# Exploring a minibinder against a GRF-like zinc ribbon protein

The target is a GRF-like zinc ribbon domain-containing protein from Helotiales.

Target sequence: MVTISGIRLDVAPATAPKCRSCQSQTVRRVTRVSNRKGNANRPYYKCISCDKFRCFDDDRGNDPSNPPCFCLVPSRQQVAGLDTSIPGGLHYVCVSGACGFYKIRRNVREYPVTLDDDLIIILAGLRLV

Starting binder: MTPDQKEVSAILTSTYRAASGAEDFKRLMENLSPEDKALSDRVLEDPKMAQLYDILVEEAGNK

Structure prediction before any mutation:
């Protein structure tokens, strides 16, 4: 069986994770309603000690076909923010934030797949990111 | 987005939700009503809309 019994590869984290850097318990927060990238009112876990976002608390962007993270489970597809090297870029991260896996989604010509705001909203509505 | 682009994005997203795979997505898009097919063909000449099509075909294949 490809999964541990009862674990679904496309579900939200079962419990709040510990921070991968400091092992403090993360706290649950909700994003602001003013988010224009499709993330309004989206629950997530944050490490207060490190002042770092760790993972979303939902199953958006999760899919068994996504590349496995370093934890050997399928990753979550997300859109990179404005203060990254590839703003609007599709990429994959660990669902629970337990590892630092980061893989850029590339098209058949090996260029990064990047979205403008219109496409980000569409894909978020389909729960693909 | 233009009004035509919004209409075609709605066609693409509803087709994605209905499709059981990449080939099924393509088949559903080819079998749209004549009006919707003509509109989709014109709008999909735009690179952004073509990108959306390509992403949704790929994602449909992952279902």
């Amino acid at each position: 069986m490809v999964t541990i019994s009862g674990i679904r590869l496309d579900v939200a984290p079962a419990t709040a994770p510990k921070c991968r850097s400091c092992q403090s318990q993360t706290v649950r927060r909700v994003t602001r309603v003013s988010n224009r990238k499709g993330n309004a009112n989206r629950p997530y876990y944050k490490c207060i000690s490190c002042d770092k976002f760790r993972c979303f608390d939902d199953d958006r962007g999760n899919d068994p076909s996504n590349p496995p993270c370093f934890c050997l489970v399928p990753s979550r597809q997300q859109v990179a923010g404005l203060d990254t090297s590839i703003p609007g870029g599709l990429h994959y991260v660990c669902v629970s934030g337990a590892c630092g896996f980061y893989k850029i989604r590339r098209n058949v010509r090996e260029y990064p797949v990047t979205l403008d705001d219109d496409l980000i909203i569409i894909l978020a509505g389909l729960r693909l990111v | 987005m233009t009004p035509d682009q919004k209409e075609v994005s709605a066609i693409l997203t509803s087709t994605y939700r209905a499709a059981s795979g990449a080939e099924d997505f393509k088949r559903l898009m080819e079998n749209l009503s004549p009006e919707d097919k003509a509109l989709s063909d014109r709008v999909l000449e735009d690179p952004k809309m073509a990108q959306l099509y390509d992403i949704l075909v790929e994602e449909a294949g992952n279902k």

All structures and binding outcomes here are computed, and none has been tested by experiment.

## R to K at position 17, N to E at 31, Q to K at 51

This candidate ranks far worse than the starting design, our first template. In the template, binder R17 and Q51 hydrogen-bond to the target backbone at G125 and T114, while N31 has no steady contact. The candidate cannot be placed reliably on the target, and no single change can be blamed.

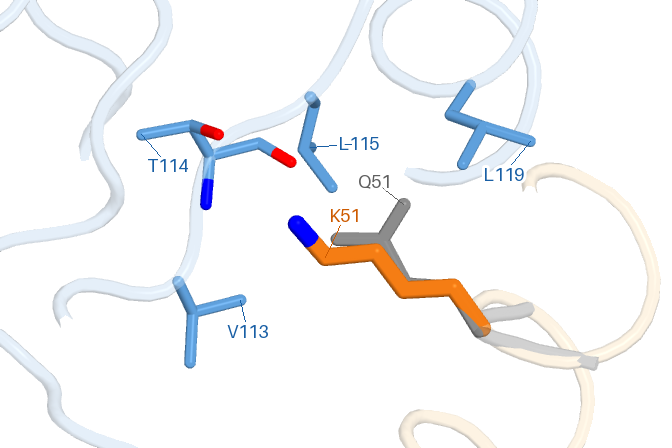
Q to K at position 51, overlaid on the earlier pose near target T114 and L119, with the old side chain gray, the new one orange and target residues blue. Each close-up shows one of several predicted models, with close polar atoms joined by dashes; the description keeps to bonds found in a majority of the models.

## K to W at position 48, L to A at 52, N to Q at 62

Predicted affinity is far lower, with no dependable pose. In the template's fourth helix, K48 forms salt bridges with target D116 and D118, L52 rests against target L119 and I122, and N62 meets target S65. Losing both a charge and hydrophobic bulk may be costly.

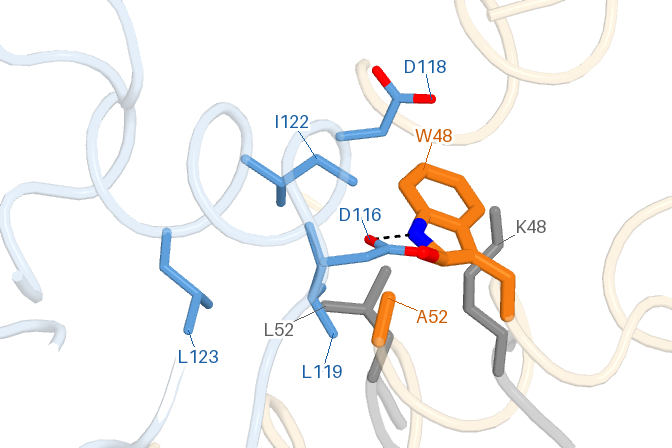
K to W at position 48 and L to A at 52, near target D116, D118, L119 and I122.

## Y to R at position 16, K to E at 48, L to M at 56

The combination is computed to be strongly unfavorable, and its placement is uncertain. Binder Y16 normally covers target L126 and L128, which L56 only grazes. Arginine brings charge to that nonpolar patch, while glutamate at 48 would face two target aspartates. Either mismatch could contribute.

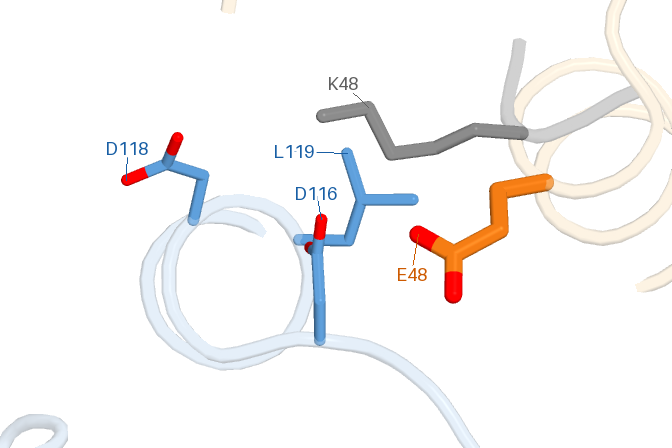
K to E at position 48, beside target D116, D118 and L119.

## K to M at position 48

The modelled interaction gets weaker. Methionine still touches target L119 and lies against D116, but both salt bridges disappear. Because it resembles lysine in length and flexibility, this single change suggests that the positive charge matters.

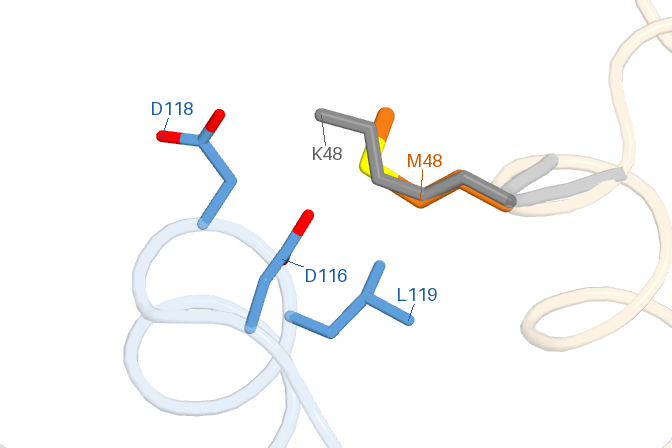
K to M at position 48, beside target D116, D118 and L119.

## Q to H at position 51, E to N at 58, E to F at 59

The candidate ranks worse. Binder H51 preserves the bond to target T114, but both salt bridges to target R105 vanish: N58 offers it a hydrogen bond, and F59 leans on it and on target L128. Neutral contacts may be poor substitutes for charge pairing here.

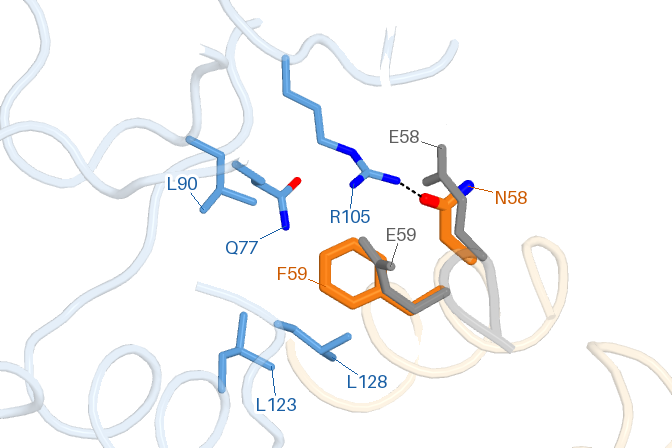
E to N at position 58 and E to F at 59, near target R105 and L128.

## T to S at position 2, Q to M at 5, E to K at 45

Predicted affinity is higher, and this candidate becomes the template. None of these positions touches the target steadily, before or after. Binder K48 gains packing against target D116, so the effect may be indirect, but it cannot be assigned to any one change.

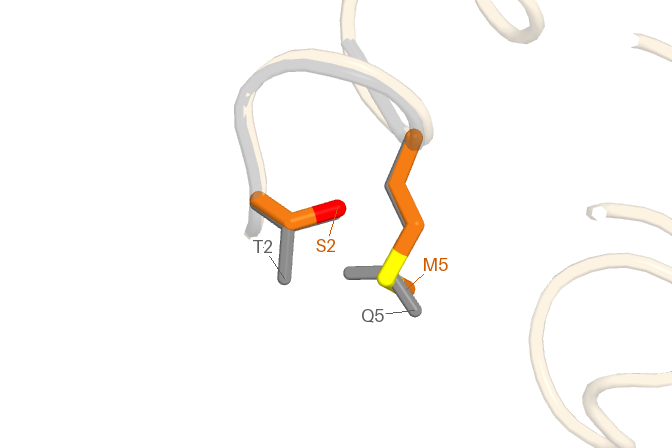
T to S at position 2 and Q to M at 5, with no target residue close enough to draw.

## Y to R at position 16, L to I at 52, N to I at 62

These changes rank far worse and yield no trustworthy pose. The binder loses the ring that covers target L126 and L128. Isoleucine also branches nearer the backbone than leucine, which could disturb the fit of position 52 against target L119 and I122.

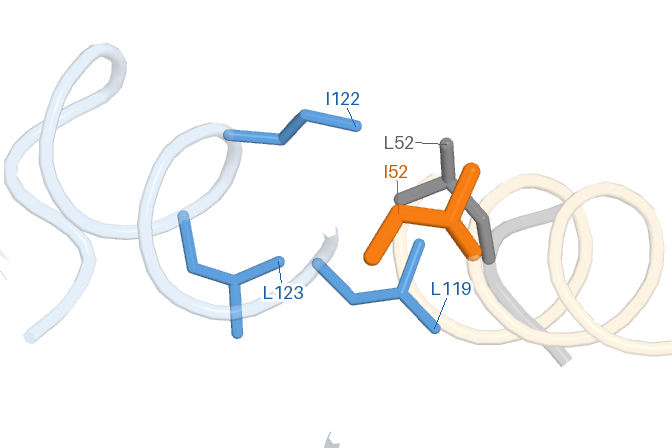
L to I at position 52, near target L119, I122 and L123.

## M to S at position 1, Y to F at 16, L to M at 52

The modelled interaction gets much weaker, and the binder's position is unresolved. All three original residues contact the target's 118–128 stretch. The changes at 16 and 52 are chemically mild, but their effects cannot be separated from shortening M1.

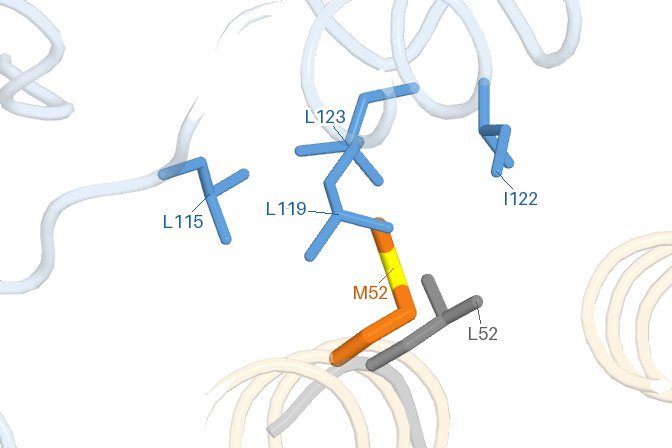
L to M at position 52, near target L115, L119, I122 and L123.

## E to R at position 7

This change is computed to be favorable and joins the template. Neither residue at this first-helix position makes a steady target contact, so contacts do not explain the gain. Longer-range electrostatics or an effect on the binder's fold are possibilities.

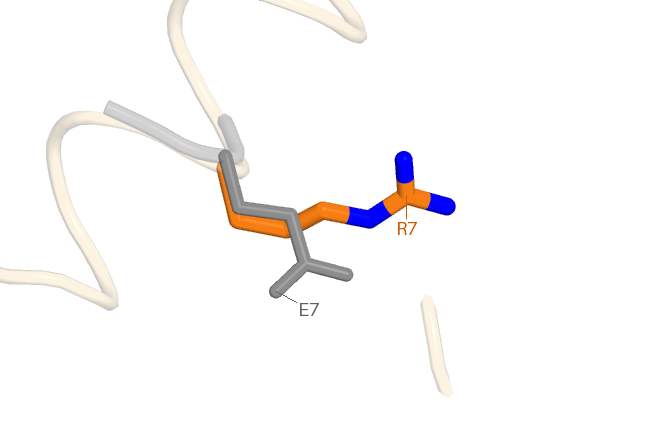
E to R at position 7, with no target residue close enough to draw.

## R to M at position 17, K to F at 48, E to F at 59

The candidate ranks far worse, with no reliable bound structure. In the template, R17 lies against target L126, K48 pairs with target D116 and D118, and E59 pairs with target R105. Removing salt bridges at both ends of the fourth helix is a plausible cause.

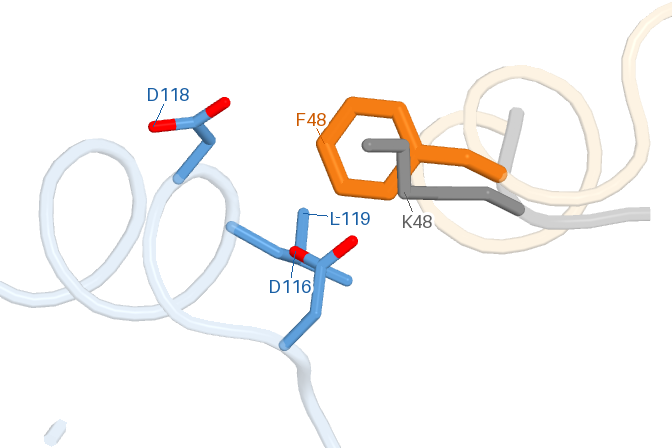
K to F at position 48, beside target D116, D118 and L119.

## E to Y at position 59

Predicted affinity is much lower. Like glutamate, tyrosine hydrogen-bonds to target Q77 and touches L128, but a hydrogen bond replaces the salt bridge to R105. Binder I55 also shifts from target V113 to L123. The lost charge probably matters, and the ring's bulk may add to the cost.

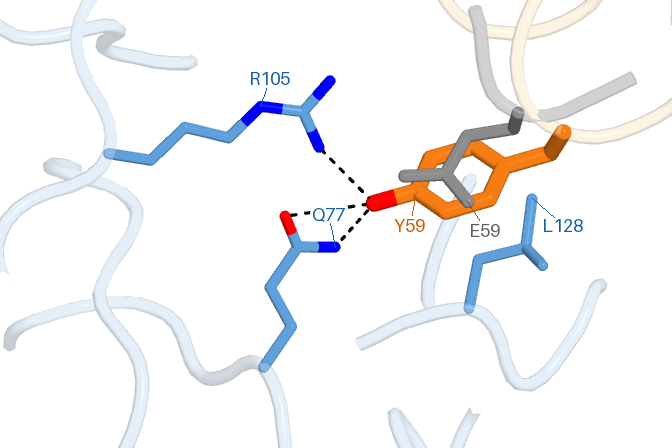
E to Y at position 59, among target Q77, R105 and L128.

## Q to I at position 51, E to W at 58, N to R at 62

Together, these are computed to be unfavorable. Binder I51 trades the bond to target T114 for contact with L119, and R62 bonds to the backbone of target S65. W58 lies against target R105 without a salt bridge, a likely but unisolated source of the loss.

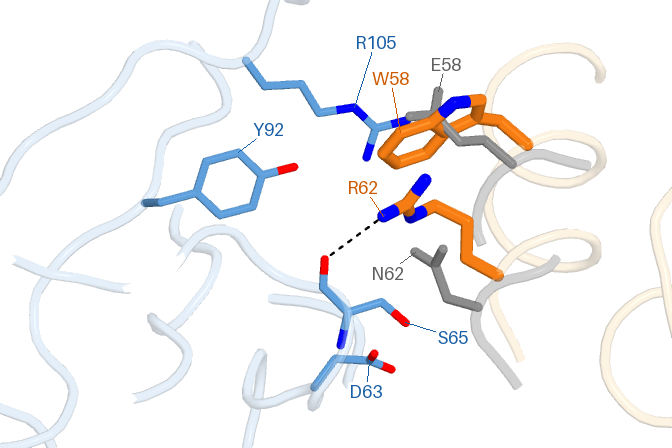
E to W at position 58 and N to R at 62, near target D63, S65 and R105.

## R to Q at position 17

The ranking is essentially unchanged, and the template stays. Glutamine rests against target L126 as arginine does, suggesting that this contact depends on the side chain's carbon stem more than its charge.

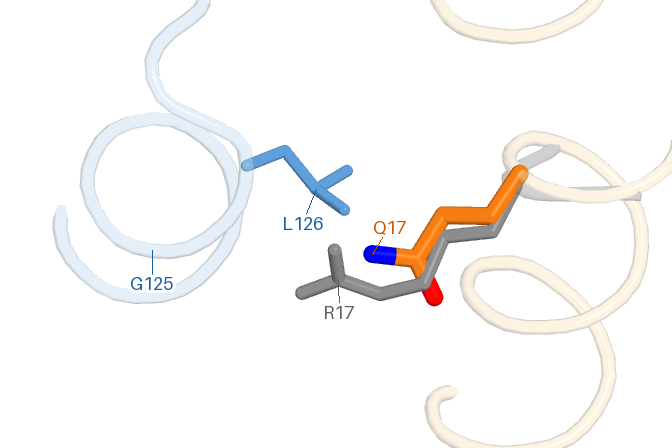
R to Q at position 17, beside target G125 and L126.

## K to R at position 48, L to F at 52, L to F at 56

Predicted affinity stays about level, so the changes are not kept. Binder F52 adds target L115 and L123 to its contacts, and F56 settles against target L126. R48 keeps only the salt bridge to target D116. Gains and losses may cancel; a broader interface is not automatically better.

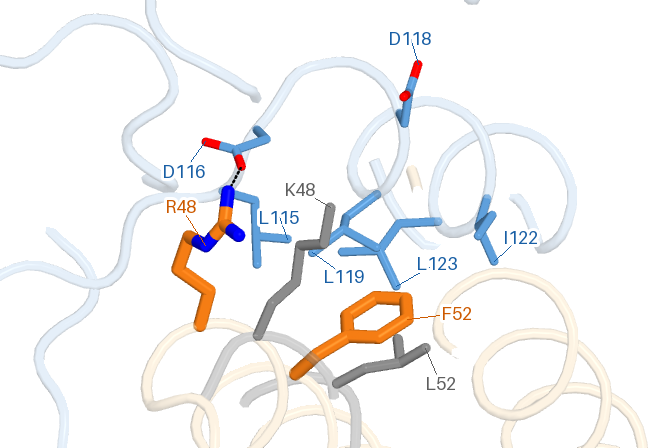
K to R at position 48 and L to F at 52, near target D116, D118, L119 and L123.

## E to P at position 59

The modelled interaction gets weaker. Proline gives up the contacts with target Q77, R105 and L128 and merely brushes S65. Besides lacking charge, it has no backbone NH and may disturb the end of the binder's helix.

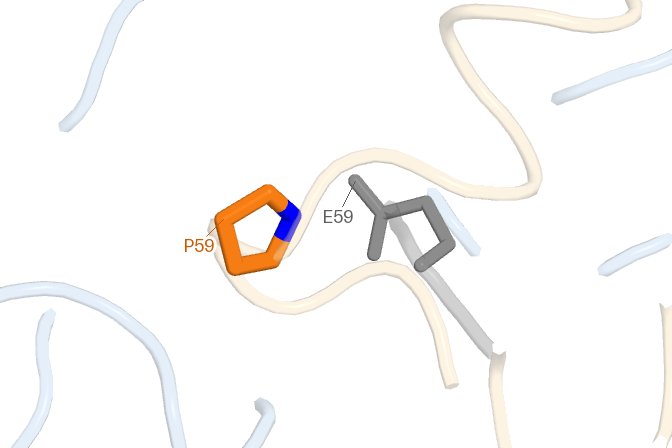
E to P at position 59, with the old binder overlaid on the new pose and no target residue close enough to draw.

## M to H at position 1, S to A at 9, E to L at 59

This candidate ranks far worse. Binder H1 loses contact with target D118, while position 9 still only skims target I122. L59 touches target R105 and L128 but cannot form glutamate's polar bonds. That fits the other results at 59, though the changes at 1 and 9 may contribute.

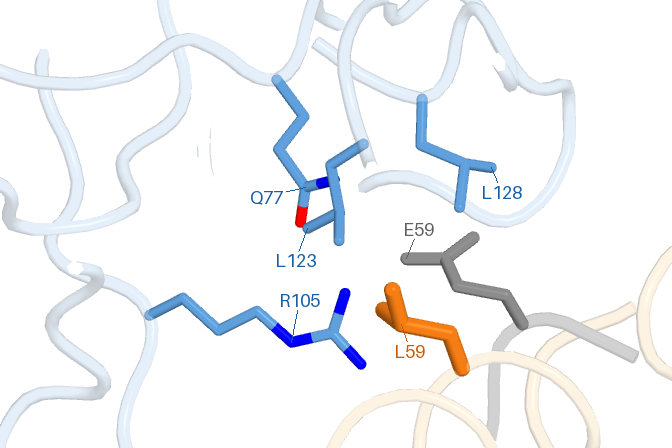
E to L at position 59, near target Q77, R105 and L128.

## Q to M at position 51

Predicted affinity hardly moves, and the template stays. Methionine loses the hydrogen bond to the backbone of target T114 and makes only glancing contact with target V113, T114, L115 and L119. The bond appears to contribute little.

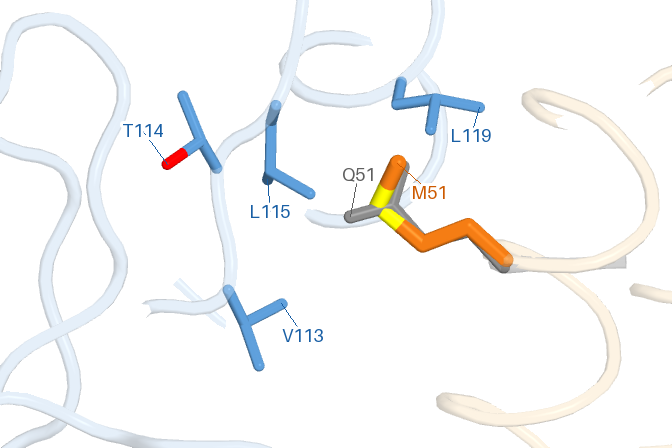
Q to M at position 51, near target V113, T114, L115 and L119.

## Q to S at position 51

The candidate ranks about the same and is not adopted. Serine makes no steady target contact, which supports the inference that the bond to target T114 is dispensable.

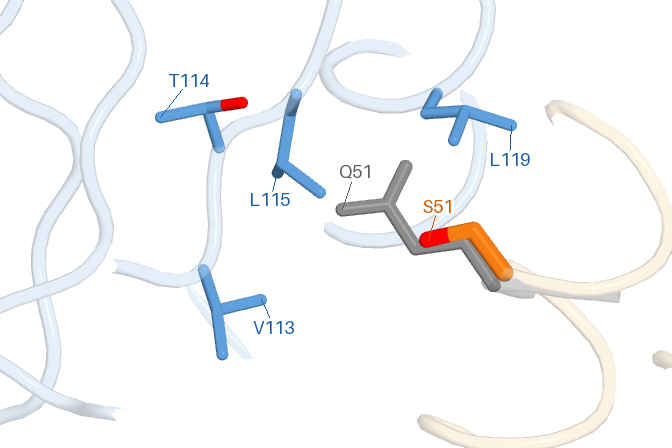
Q to S at position 51, near target V113, T114, L115 and L119.

## What the target wants from a binder

The best design carries T to S at position 2, Q to M at 5, E to R at 7 and E to K at 45. It ranks far better than the start and has a confidently predicted interface, although none of these four residues steadily touches the target.

Final binder: MSPDMKRVSAILTSTYRAASGAEDFKRLMENLSPEDKALSDRVLKDPKMAQLYDILVEEAGNK

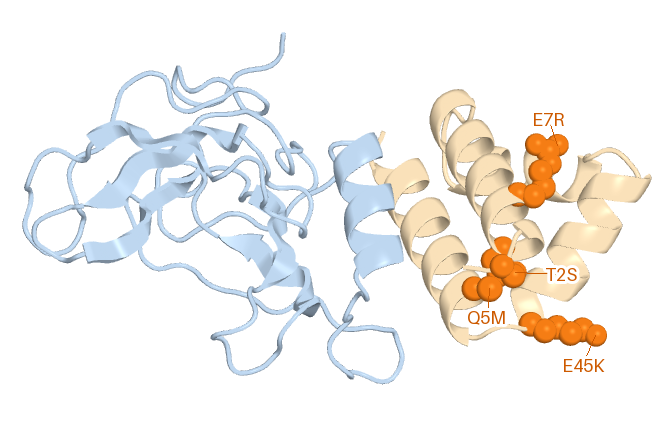
The final complex, with the target pale blue, the binder pale orange and side chains that differ from the start as orange spheres.

The predictions favor a hydrophobic center flanked by complementary charges. Binder K48 supplies a positive charge for target D116 and D118, while E58 and E59 supply negative charges for target R105. Single changes support the preferences at 48 and 59; the evidence for 58 comes only from combinations.

In the center, binder L52 meets target L119 and I122, I55 meets V113, and T13 and Y16 cover L126, with Y16 also reaching L128. These sites appear to suit nonpolar surface, though none is tested alone. Binder M1 and N62 add edge contacts with target D118 and S65. Position 17 tolerates glutamine, and 51 tolerates methionine or serine.

The predictions argue against removing the charge at 48, replacing E59 with an aromatic, aliphatic or proline residue, and, less certainly, putting arginine at 16 or shrinking L52. They favor preserving this interface while exploring positions outside it.